# Minibinder mutations against a Stichopus japonicus ADF-H domain-containing protein

The target was an ADF-H domain-containing protein from Stichopus japonicus.

Target sequence: MGPMPVSGISVTDDLIEAYNAMKKGKKTHYIKYAIENEALIIKETKTIDDEFDIKTDIPGIFDTEECCYVVLDLKWGSDSSGNKQKLVFISWAPDNAKVKAKMLHSSSDELLKSKLEGLGAKVQANDASEVTYEAVLEAAKQYMTSK

Starting minibinder: QSEEEREEREELRRFFRRFFRFFFRDLVSEELTEELIDILVDFTVEHGLSRSEIIDLLVFIYELFKEFGGSLSDREMIELVREKLREFLREFRR

Predicted starting complex, target first:
Amino acid sequence: MGPMPVSGISVTDDLIEAYNAMKKGKKTHYIKYAIENEALIIKETKTIDDEFDIKTDIPGIFDTEECCYVVLDLKWGSDSSGNKQKLVFISWAPDNAKVKAKMLHSSSDELLKSKLEGLGAKVQANDASEVTYEAVLEAAKQYMTSK
Amino acid sequence: QSEEEREEREELRRFFRRFFRFFFRDLVSEELTEELIDILVDFTVEHGLSRSEIIDLLVFIYELFKEFGGSLSDREMIELVREKLREFLREFRR
């Protein structure tokens, strides 16, 4: 149990349950969380039943005027190098978002991350160049989970 | 009780310091930051502000520094903040 009170925005069980199902199964490409009306919600879930090309479609998840959080099932590698996978948490706070939205996003970031156990990498991004497949892959490869 | 209030104040201080570090770094001097945090913590506890109201307060203070920080000294900005906190209650408290 964390010592910090959540006086305005909480991480409800359904948000954590969706993540845990994603972690346990191999059927979800990403979950997109957002704050709407000062409540943290699941804005979108993309599954293997949906069309999603991880090498081209990552930037399209992110709106340049709205904050969000995304947990992405990142996969890479080849037969020769071995196939690799990480669950990547992407915290998106674009410069063009309203300041109140950025403050709300910042206030909930650490709490949400603390409830999502087993993340393989955590990435902060503010513009489109940071959320290409190549940028996310590079950030995830350099991320060290020392605990 | 007073132990619970002391813990609440410590949590609020950490919360406000985080926001000042990320959003106010270029607007508020290091010397002024702790005095402002004291003022905002006292104000928050005195009026029982919710998390939503605290975010509105932070936006309100941010806008004051954006508008007046270039033309007023640090001491003058502190005085302005104290004066304008009464206006905040009237505008943002429901």

All structures and outcomes described here are computed predictions, and none has been checked by experiment.

## The binder's first and third helices

F23Y seemed to diminish predicted affinity sharply relative to the starting design. Phe23, in the binder's first helix, had rested against the target's Lys102, Met103 and Ser106. The tyrosine candidate could not be placed reliably on the target, so its contacts were unknown. Tyrosine adds only a hydroxyl, which suggested that this site had little room or no partner for a polar group at the tip of the ring.

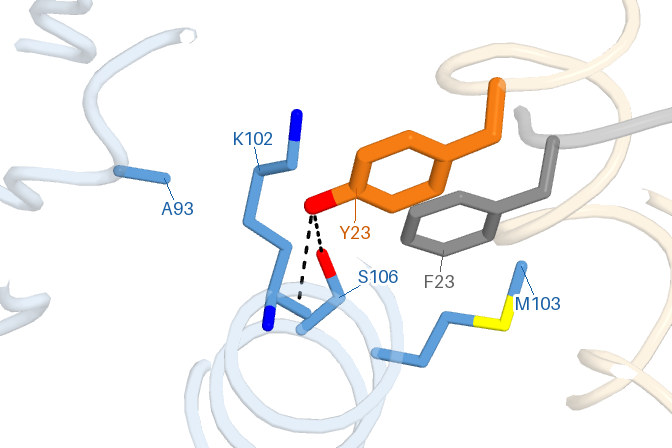
F23Y beside target Ala93, Lys102, Met103 and Ser106, with the old side chain in gray, the new one in orange and the target's residues in blue. The close-ups each come from a single predicted structure, whose polar contacts are dashed; the text counts only contacts that most of the models share.

In predicted binding, the candidate carrying R51K and V59L was impaired. Both positions lay in the binder's third helix, where Arg51 had leaned on target Ser7 and Gly8, and Val59 on target Lys100. Lysine keeps the positive charge but lacks arginine's flat guanidinium group, while leucine reaches farther than valine. No dependable binding arrangement emerged, and the loss could not be assigned to either mutation.

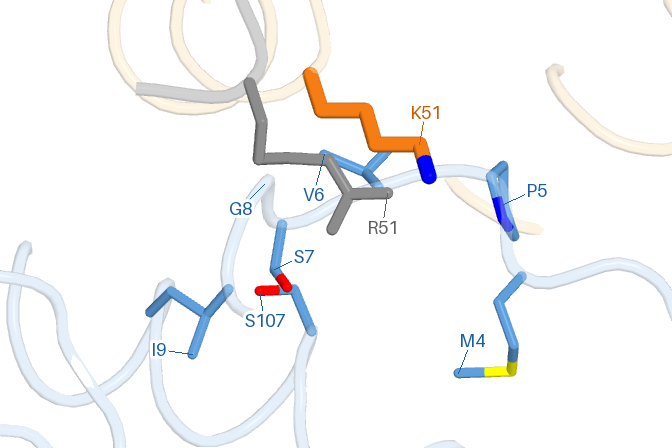
R51K with the target segment from Met4 to Ile9 and with Ser107.

Once F23N and I55V were in the sequence, expected affinity was much lower, and the binder's placement was again uncertain. Asparagine replaced the ring facing target Met103 with a small polar amide. Valine shortened Ile55, a third-helix residue that had lain against target Lys100 and Leu104. Each mutation removed nonpolar surface from the interface, so either or both could have been responsible.

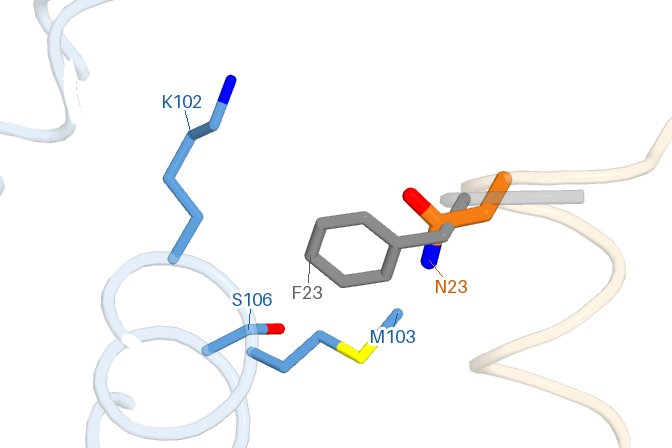
F23N near target Lys102, Met103 and Ser106, with the variant superimposed on the earlier design's pose.

In the calculations, D56W appeared to compromise binding severely. Asp56, in the binder's third helix, had formed a salt bridge with target Lys100. Tryptophan cannot supply that negative charge and needs far more space, and the candidate had no trustworthy pose. Loss of the charge pair was a plausible cause, although crowding could also have contributed. The starting design remained the current lead.

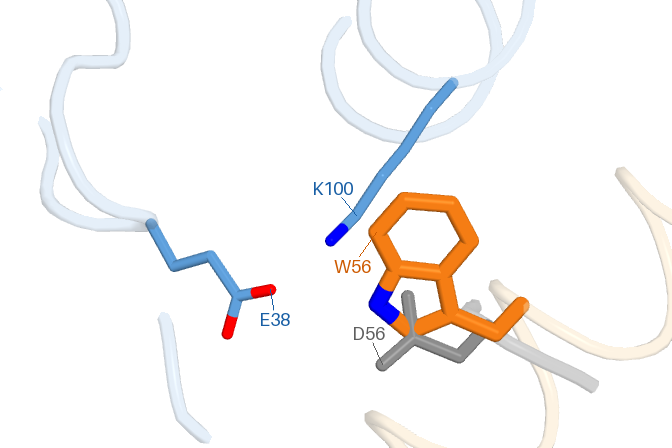
D56W shown with target Glu38 and Lys100.

## The start of the binder's third helix

S52F seemed to enhance predicted affinity. Binder Ser52 had made a hydrogen bond to target Glu38. Phenylalanine gave up that bond but settled against Gly8, Ile9, Glu38 and Leu104, spanning the target's N-terminal loop and the helix that carries Leu104. Covering this partly nonpolar patch was probably worth more than the serine's polar contact, for which water can compete. This candidate became the current lead.

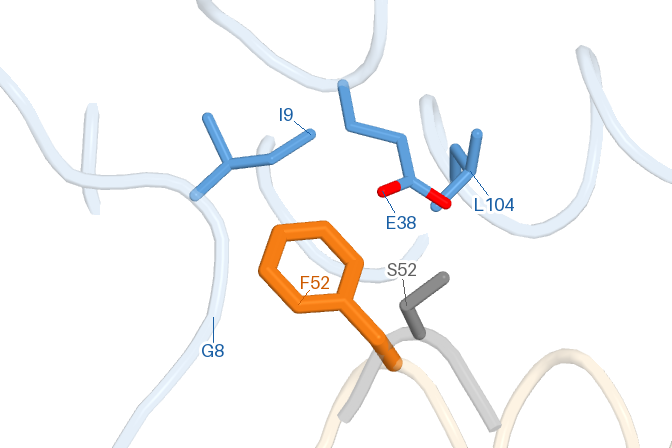
S52F among target Gly8, Ile9, Glu38 and Leu104.

As for binding, the candidate combining L49V and F52H was predicted to be weaker than the current lead. His52 kept contact with target Gly8 but lost Ile9, Glu38 and Leu104, while binder Arg51 gained a contact with target Val6. Position 49, in the binder loop before the third helix, had no consistent target contact as leucine or valine. The smaller, more polar histidine ring offered the likelier explanation, though an effect of L49V was not excluded.

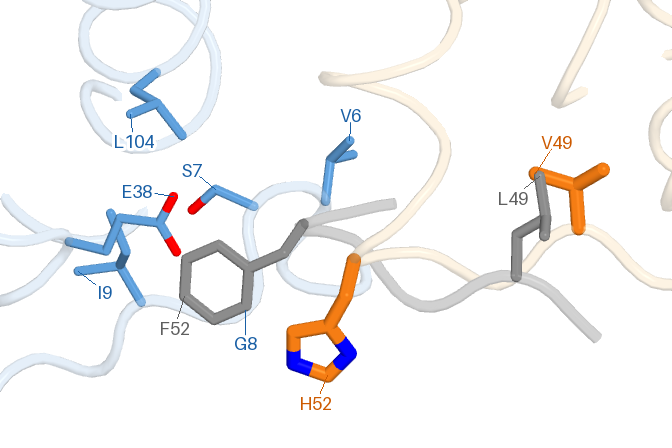
F52H and L49V, with target Val6 through Ile9, Glu38 and Leu104.

With E8D and I55L in place, modelled affinity was lower. In the binder's first helix, Glu8 had touched target Met4, whereas the shorter Asp8 touched Met1. Leu55 stayed against target Leu104 but no longer met Lys100 as isoleucine had. The two isomers branch at different carbons, so shape may have mattered at position 55, but the mutations were not tested separately.

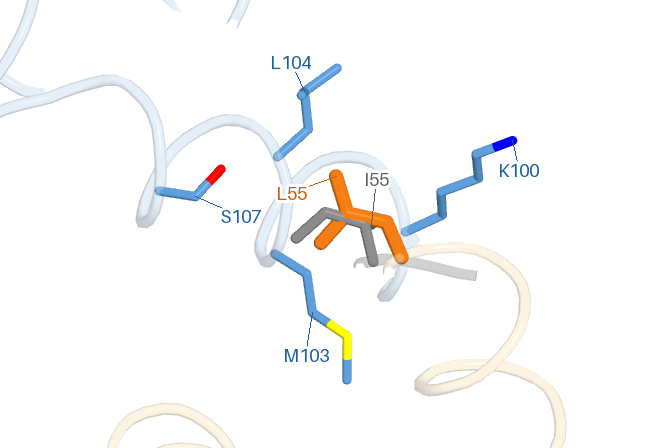
I55L next to target Lys100, Met103, Leu104 and Ser107.

## The middle of the binder's third helix

According to the predictions, S50N with V59K appeared to weaken binding greatly. Binder loop residue Ser50 had made no lasting contact, and asparagine only grazed target Ser7. In the current lead, Val59 lay against target Val99 and Lys100, but Lys59 retained only Lys100. Placing a positive charge beside that lysine was a plausible penalty, although the share due to S50N was unknown.

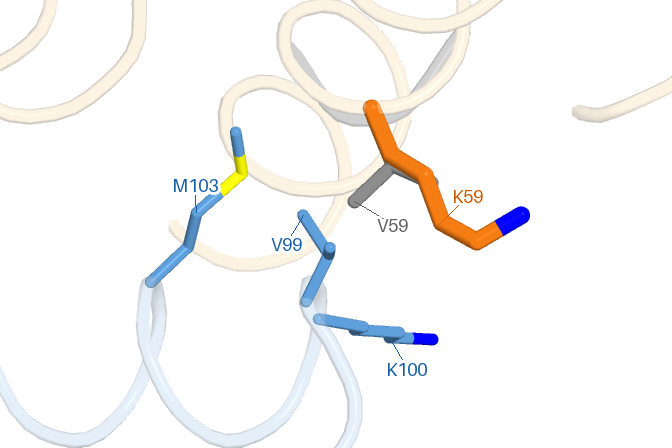
V59K facing target Val99, Lys100 and Met103.

V59A seemed to leave predicted affinity about intact, and the current lead was kept. Like lysine, alanine at binder position 59 lost target Val99 and stayed in contact with Lys100. The Val99 contact therefore looked dispensable. This implied that the preceding candidate had suffered from something else, such as the lysine's charge or length, or the accompanying loop mutation.

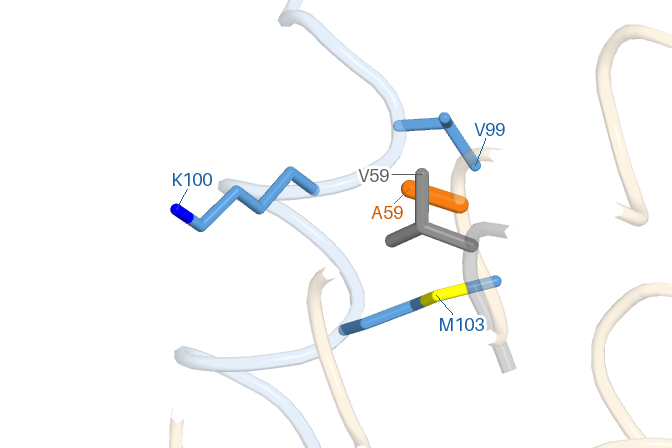
V59A with target Val99, Lys100 and Met103.

## Around target Met103

Binding-wise, the F23W candidate was predicted to be heavily impaired. Trp23 still met target Lys102, Met103 and Ser106, but binder Leu58 lost its contact with Met103. Elsewhere, binder Arg51 came against target Val6 and formed a hydrogen bond to its backbone. The larger indole may have disturbed how neighbouring side chains fitted around Met103, a cost that the new contacts apparently did not repay.

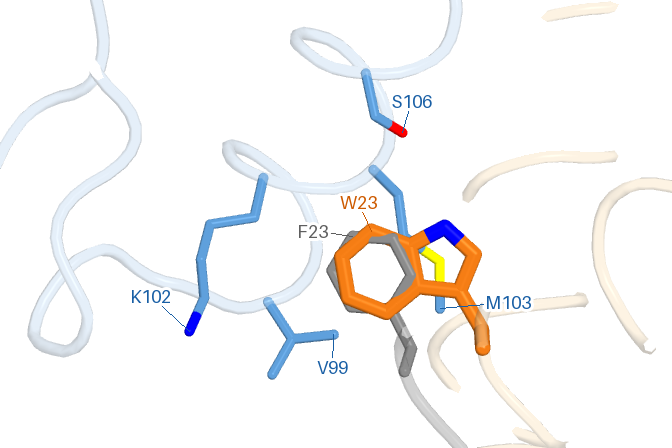
F23W against target Val99, Lys102, Met103 and Ser106.

Once F19Y was introduced, expected affinity was essentially unchanged, and the mutation was not carried forward. Phe19, in the binder's first helix, had rested on target Met103 and Ser107. Tyr19 still lay against Met103 and made hydrogen bonds to the backbone of both residues, while binder Tyr62 lost its Met103 contact. The hydroxyl thus found partners here, but the gain may have been offset by lost packing and the cost of removing it from water.

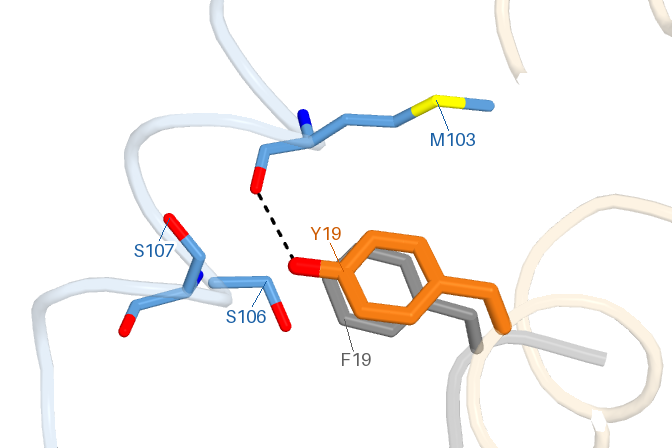
F19Y alongside target Met103, Ser106 and Ser107.

In the modelling, L58M together with V59M appeared to compromise binding. Both third-helix positions kept their partners, with Met58 on target Met103 and Met59 on Val99 and Lys100. Binder Arg18 even gained a hydrogen bond to target Ser106. The contacts did not explain the decline, though ordering two flexible methionines may have carried a cost.

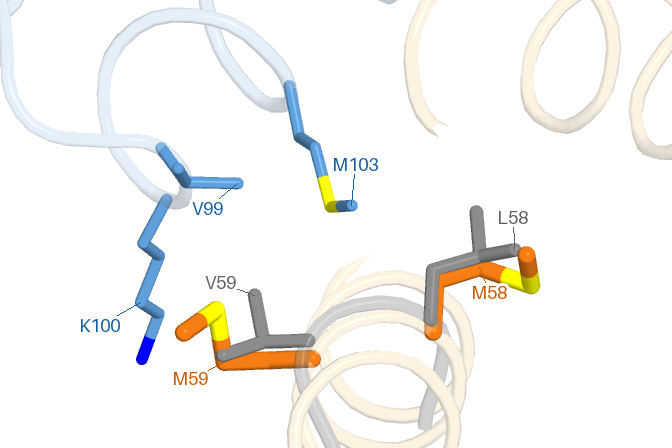
V59M and L58M near target Val99, Lys100 and Met103.

L49E with E63R seemed to diminish predicted affinity. Binder position 49 still had no regular target contact, and in the third helix Arg63 lost the faint touch that Glu63 had made with target Val99. The binder also shifted. Its Ile54 came against target Val6 and formed a backbone-to-backbone hydrogen bond with it, but Arg51 lost target Gly8, and Phe52 lost Ile9 and Glu38. Binder Glu53 moved close to the like-charged target Glu38. That repulsion and the loosened Phe52 packing could account for the loss, but it was unclear which mutation caused the movement.

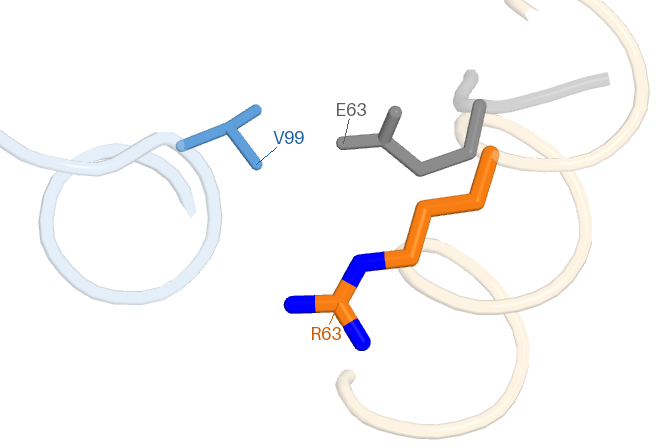
E63R shown with target Val99.

In terms of predicted binding, the candidate with F23L and L49M was greatly impaired. Binder Leu23 kept target Lys102 and Met103 but no longer reached Ser106, so it covered less of the target helix than phenylalanine had. Met49, like the leucine it replaced in the binder loop, made no persistent contact with the target.

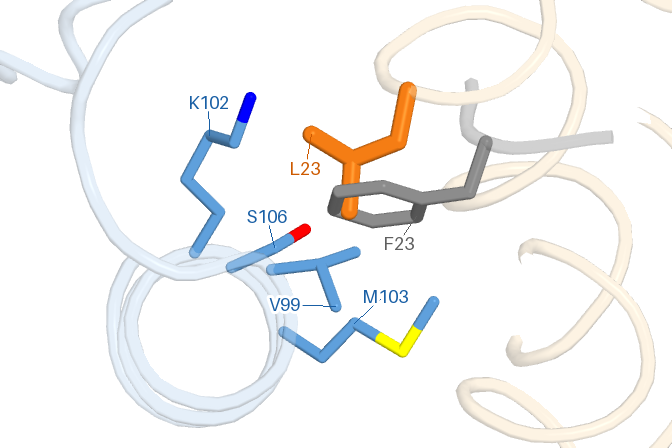
F23L, from the candidate also carrying L49M, with target Val99, Lys102, Met103 and Ser106.

When F23L alone was in the sequence, computed affinity was lower than that of the current lead, though by less than with the pair. Leu23 again missed target Ser106. Together with the tyrosine and tryptophan results, this suggested that the site suited a flat, nonpolar ring of phenylalanine's size. The milder loss also implied that L49M had added to the earlier one, for reasons the contacts did not reveal.

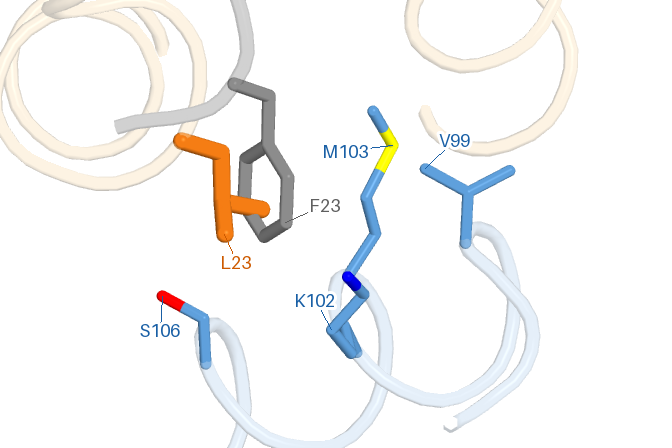
F23L as a single mutation, beside target Val99, Lys102, Met103 and Ser106.

## From target Ser7 to Val99

In the predictions, R14I with R51F appeared to boost binding. Position 14, in the binder's first helix, had no stable target contact before or after. Arg51 had lain against target Pro5, Ser7 and Gly8, whereas Phe51 gave up Pro5, kept Ser7 and Gly8, and added Leu104 and Ser107. Like its neighbour Phe52, it now bridged the target's N-terminal loop and helix. This packing was the likelier source of the gain, although R51F was not tested alone. Both mutations entered the current lead.

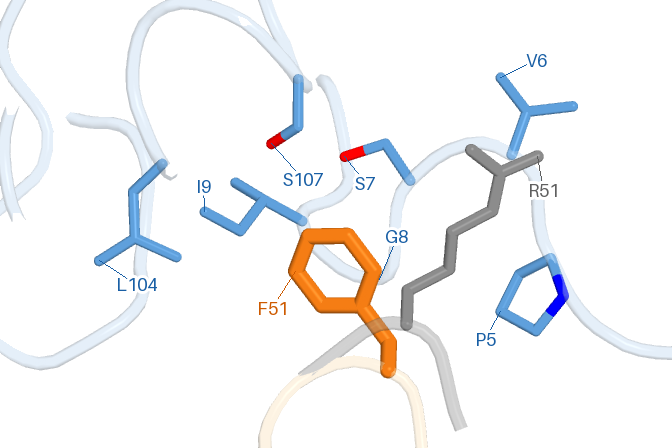
R51F with the target loop from Pro5 to Ile9 and with Leu104 and Ser107.

F19M combined with R75E seemed to enhance predicted affinity further. Binder Met19 stayed on target Met103 but lost the Ser107 contact that phenylalanine had made. Position 75, in the binder's fourth helix, had no sustained target contact with either charge. The contacts gave no clear reason for the gain. A flexible methionine may have fitted better now that Phe51 reached Ser107, or the charge reversal may have acted indirectly. This candidate became the current lead, with both mutations retained.

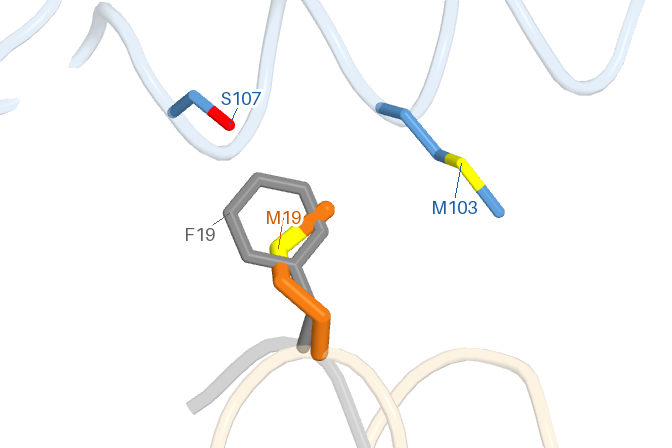
F19M next to target Met103 and Ser107.

For binding, the Y62H candidate was predicted to be about unchanged, and it was not adopted. Histidine, in the binder's third helix, met target Val99 and Met103 just as tyrosine had, while binder Glu8 lost a contact with target Pro3. A smaller, more polar ring apparently sufficed at this position.

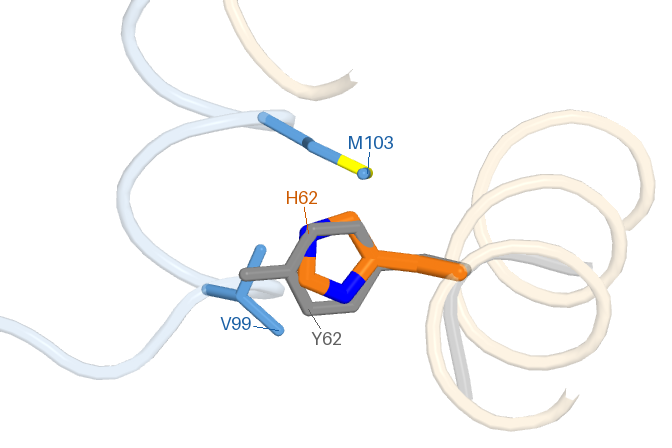
Y62H against target Val99 and Met103.

## The assembled interface

The best design overall carried R14I, F19M, R51F, S52F and R75E. It was predicted to bind far better than the starting design, and its interface was modelled with confidence.

Final minibinder: QSEEEREEREELRIFFRRMFRFFFRDLVSEELTEELIDILVDFTVEHGLSFFEIIDLLVFIYELFKEFGGSLSDEEMIELVREKLREFLREFRR

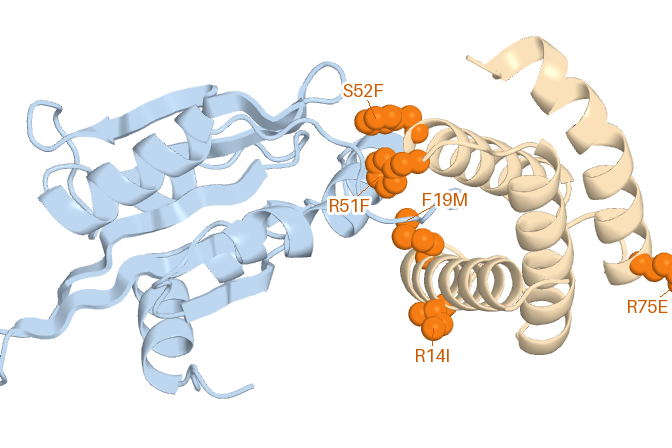
The whole final complex, with the target in pale blue, the binder in pale orange and the side chains that differ from the start as orange spheres.

## What the target wants from a binder

The predictions favored a largely nonpolar face over the target helix running from Val99 to Ser107. Target Met103 was its centre, contacted by binder Met19, Phe23, Phe24, Ile55, Leu58 and Tyr62. Position 23 was especially sensitive, with phenylalanine preferred to tyrosine, tryptophan and leucine. Position 19 accepted phenylalanine, tyrosine or methionine, and position 62 accepted tyrosine or histidine. Ile55 and Leu58 were best retained, although their replacements were only tested alongside other mutations.

The modelled gains also favored aromatic rings between target Leu104 and the loop around Gly8. Phe52 had direct support from a single mutation, and Phe51 had support as part of a pair. Among polar contacts, the favored design kept the salt bridge from binder Asp56 to target Lys100 and the hydrogen bond from binder Arg18 to the backbone of target Ser106. A small nonpolar residue, valine or alanine, suited position 59.

The predictions argued against tryptophan in place of Asp56. More tentatively, they argued against long or positive side chains at position 59 beside target Lys100, histidine at position 52, and shifts that bring an acidic residue near target Glu38. Every candidate that replaced binder Leu49 also fared worse, though always with a second mutation, so even this loop position could not be assumed free to change.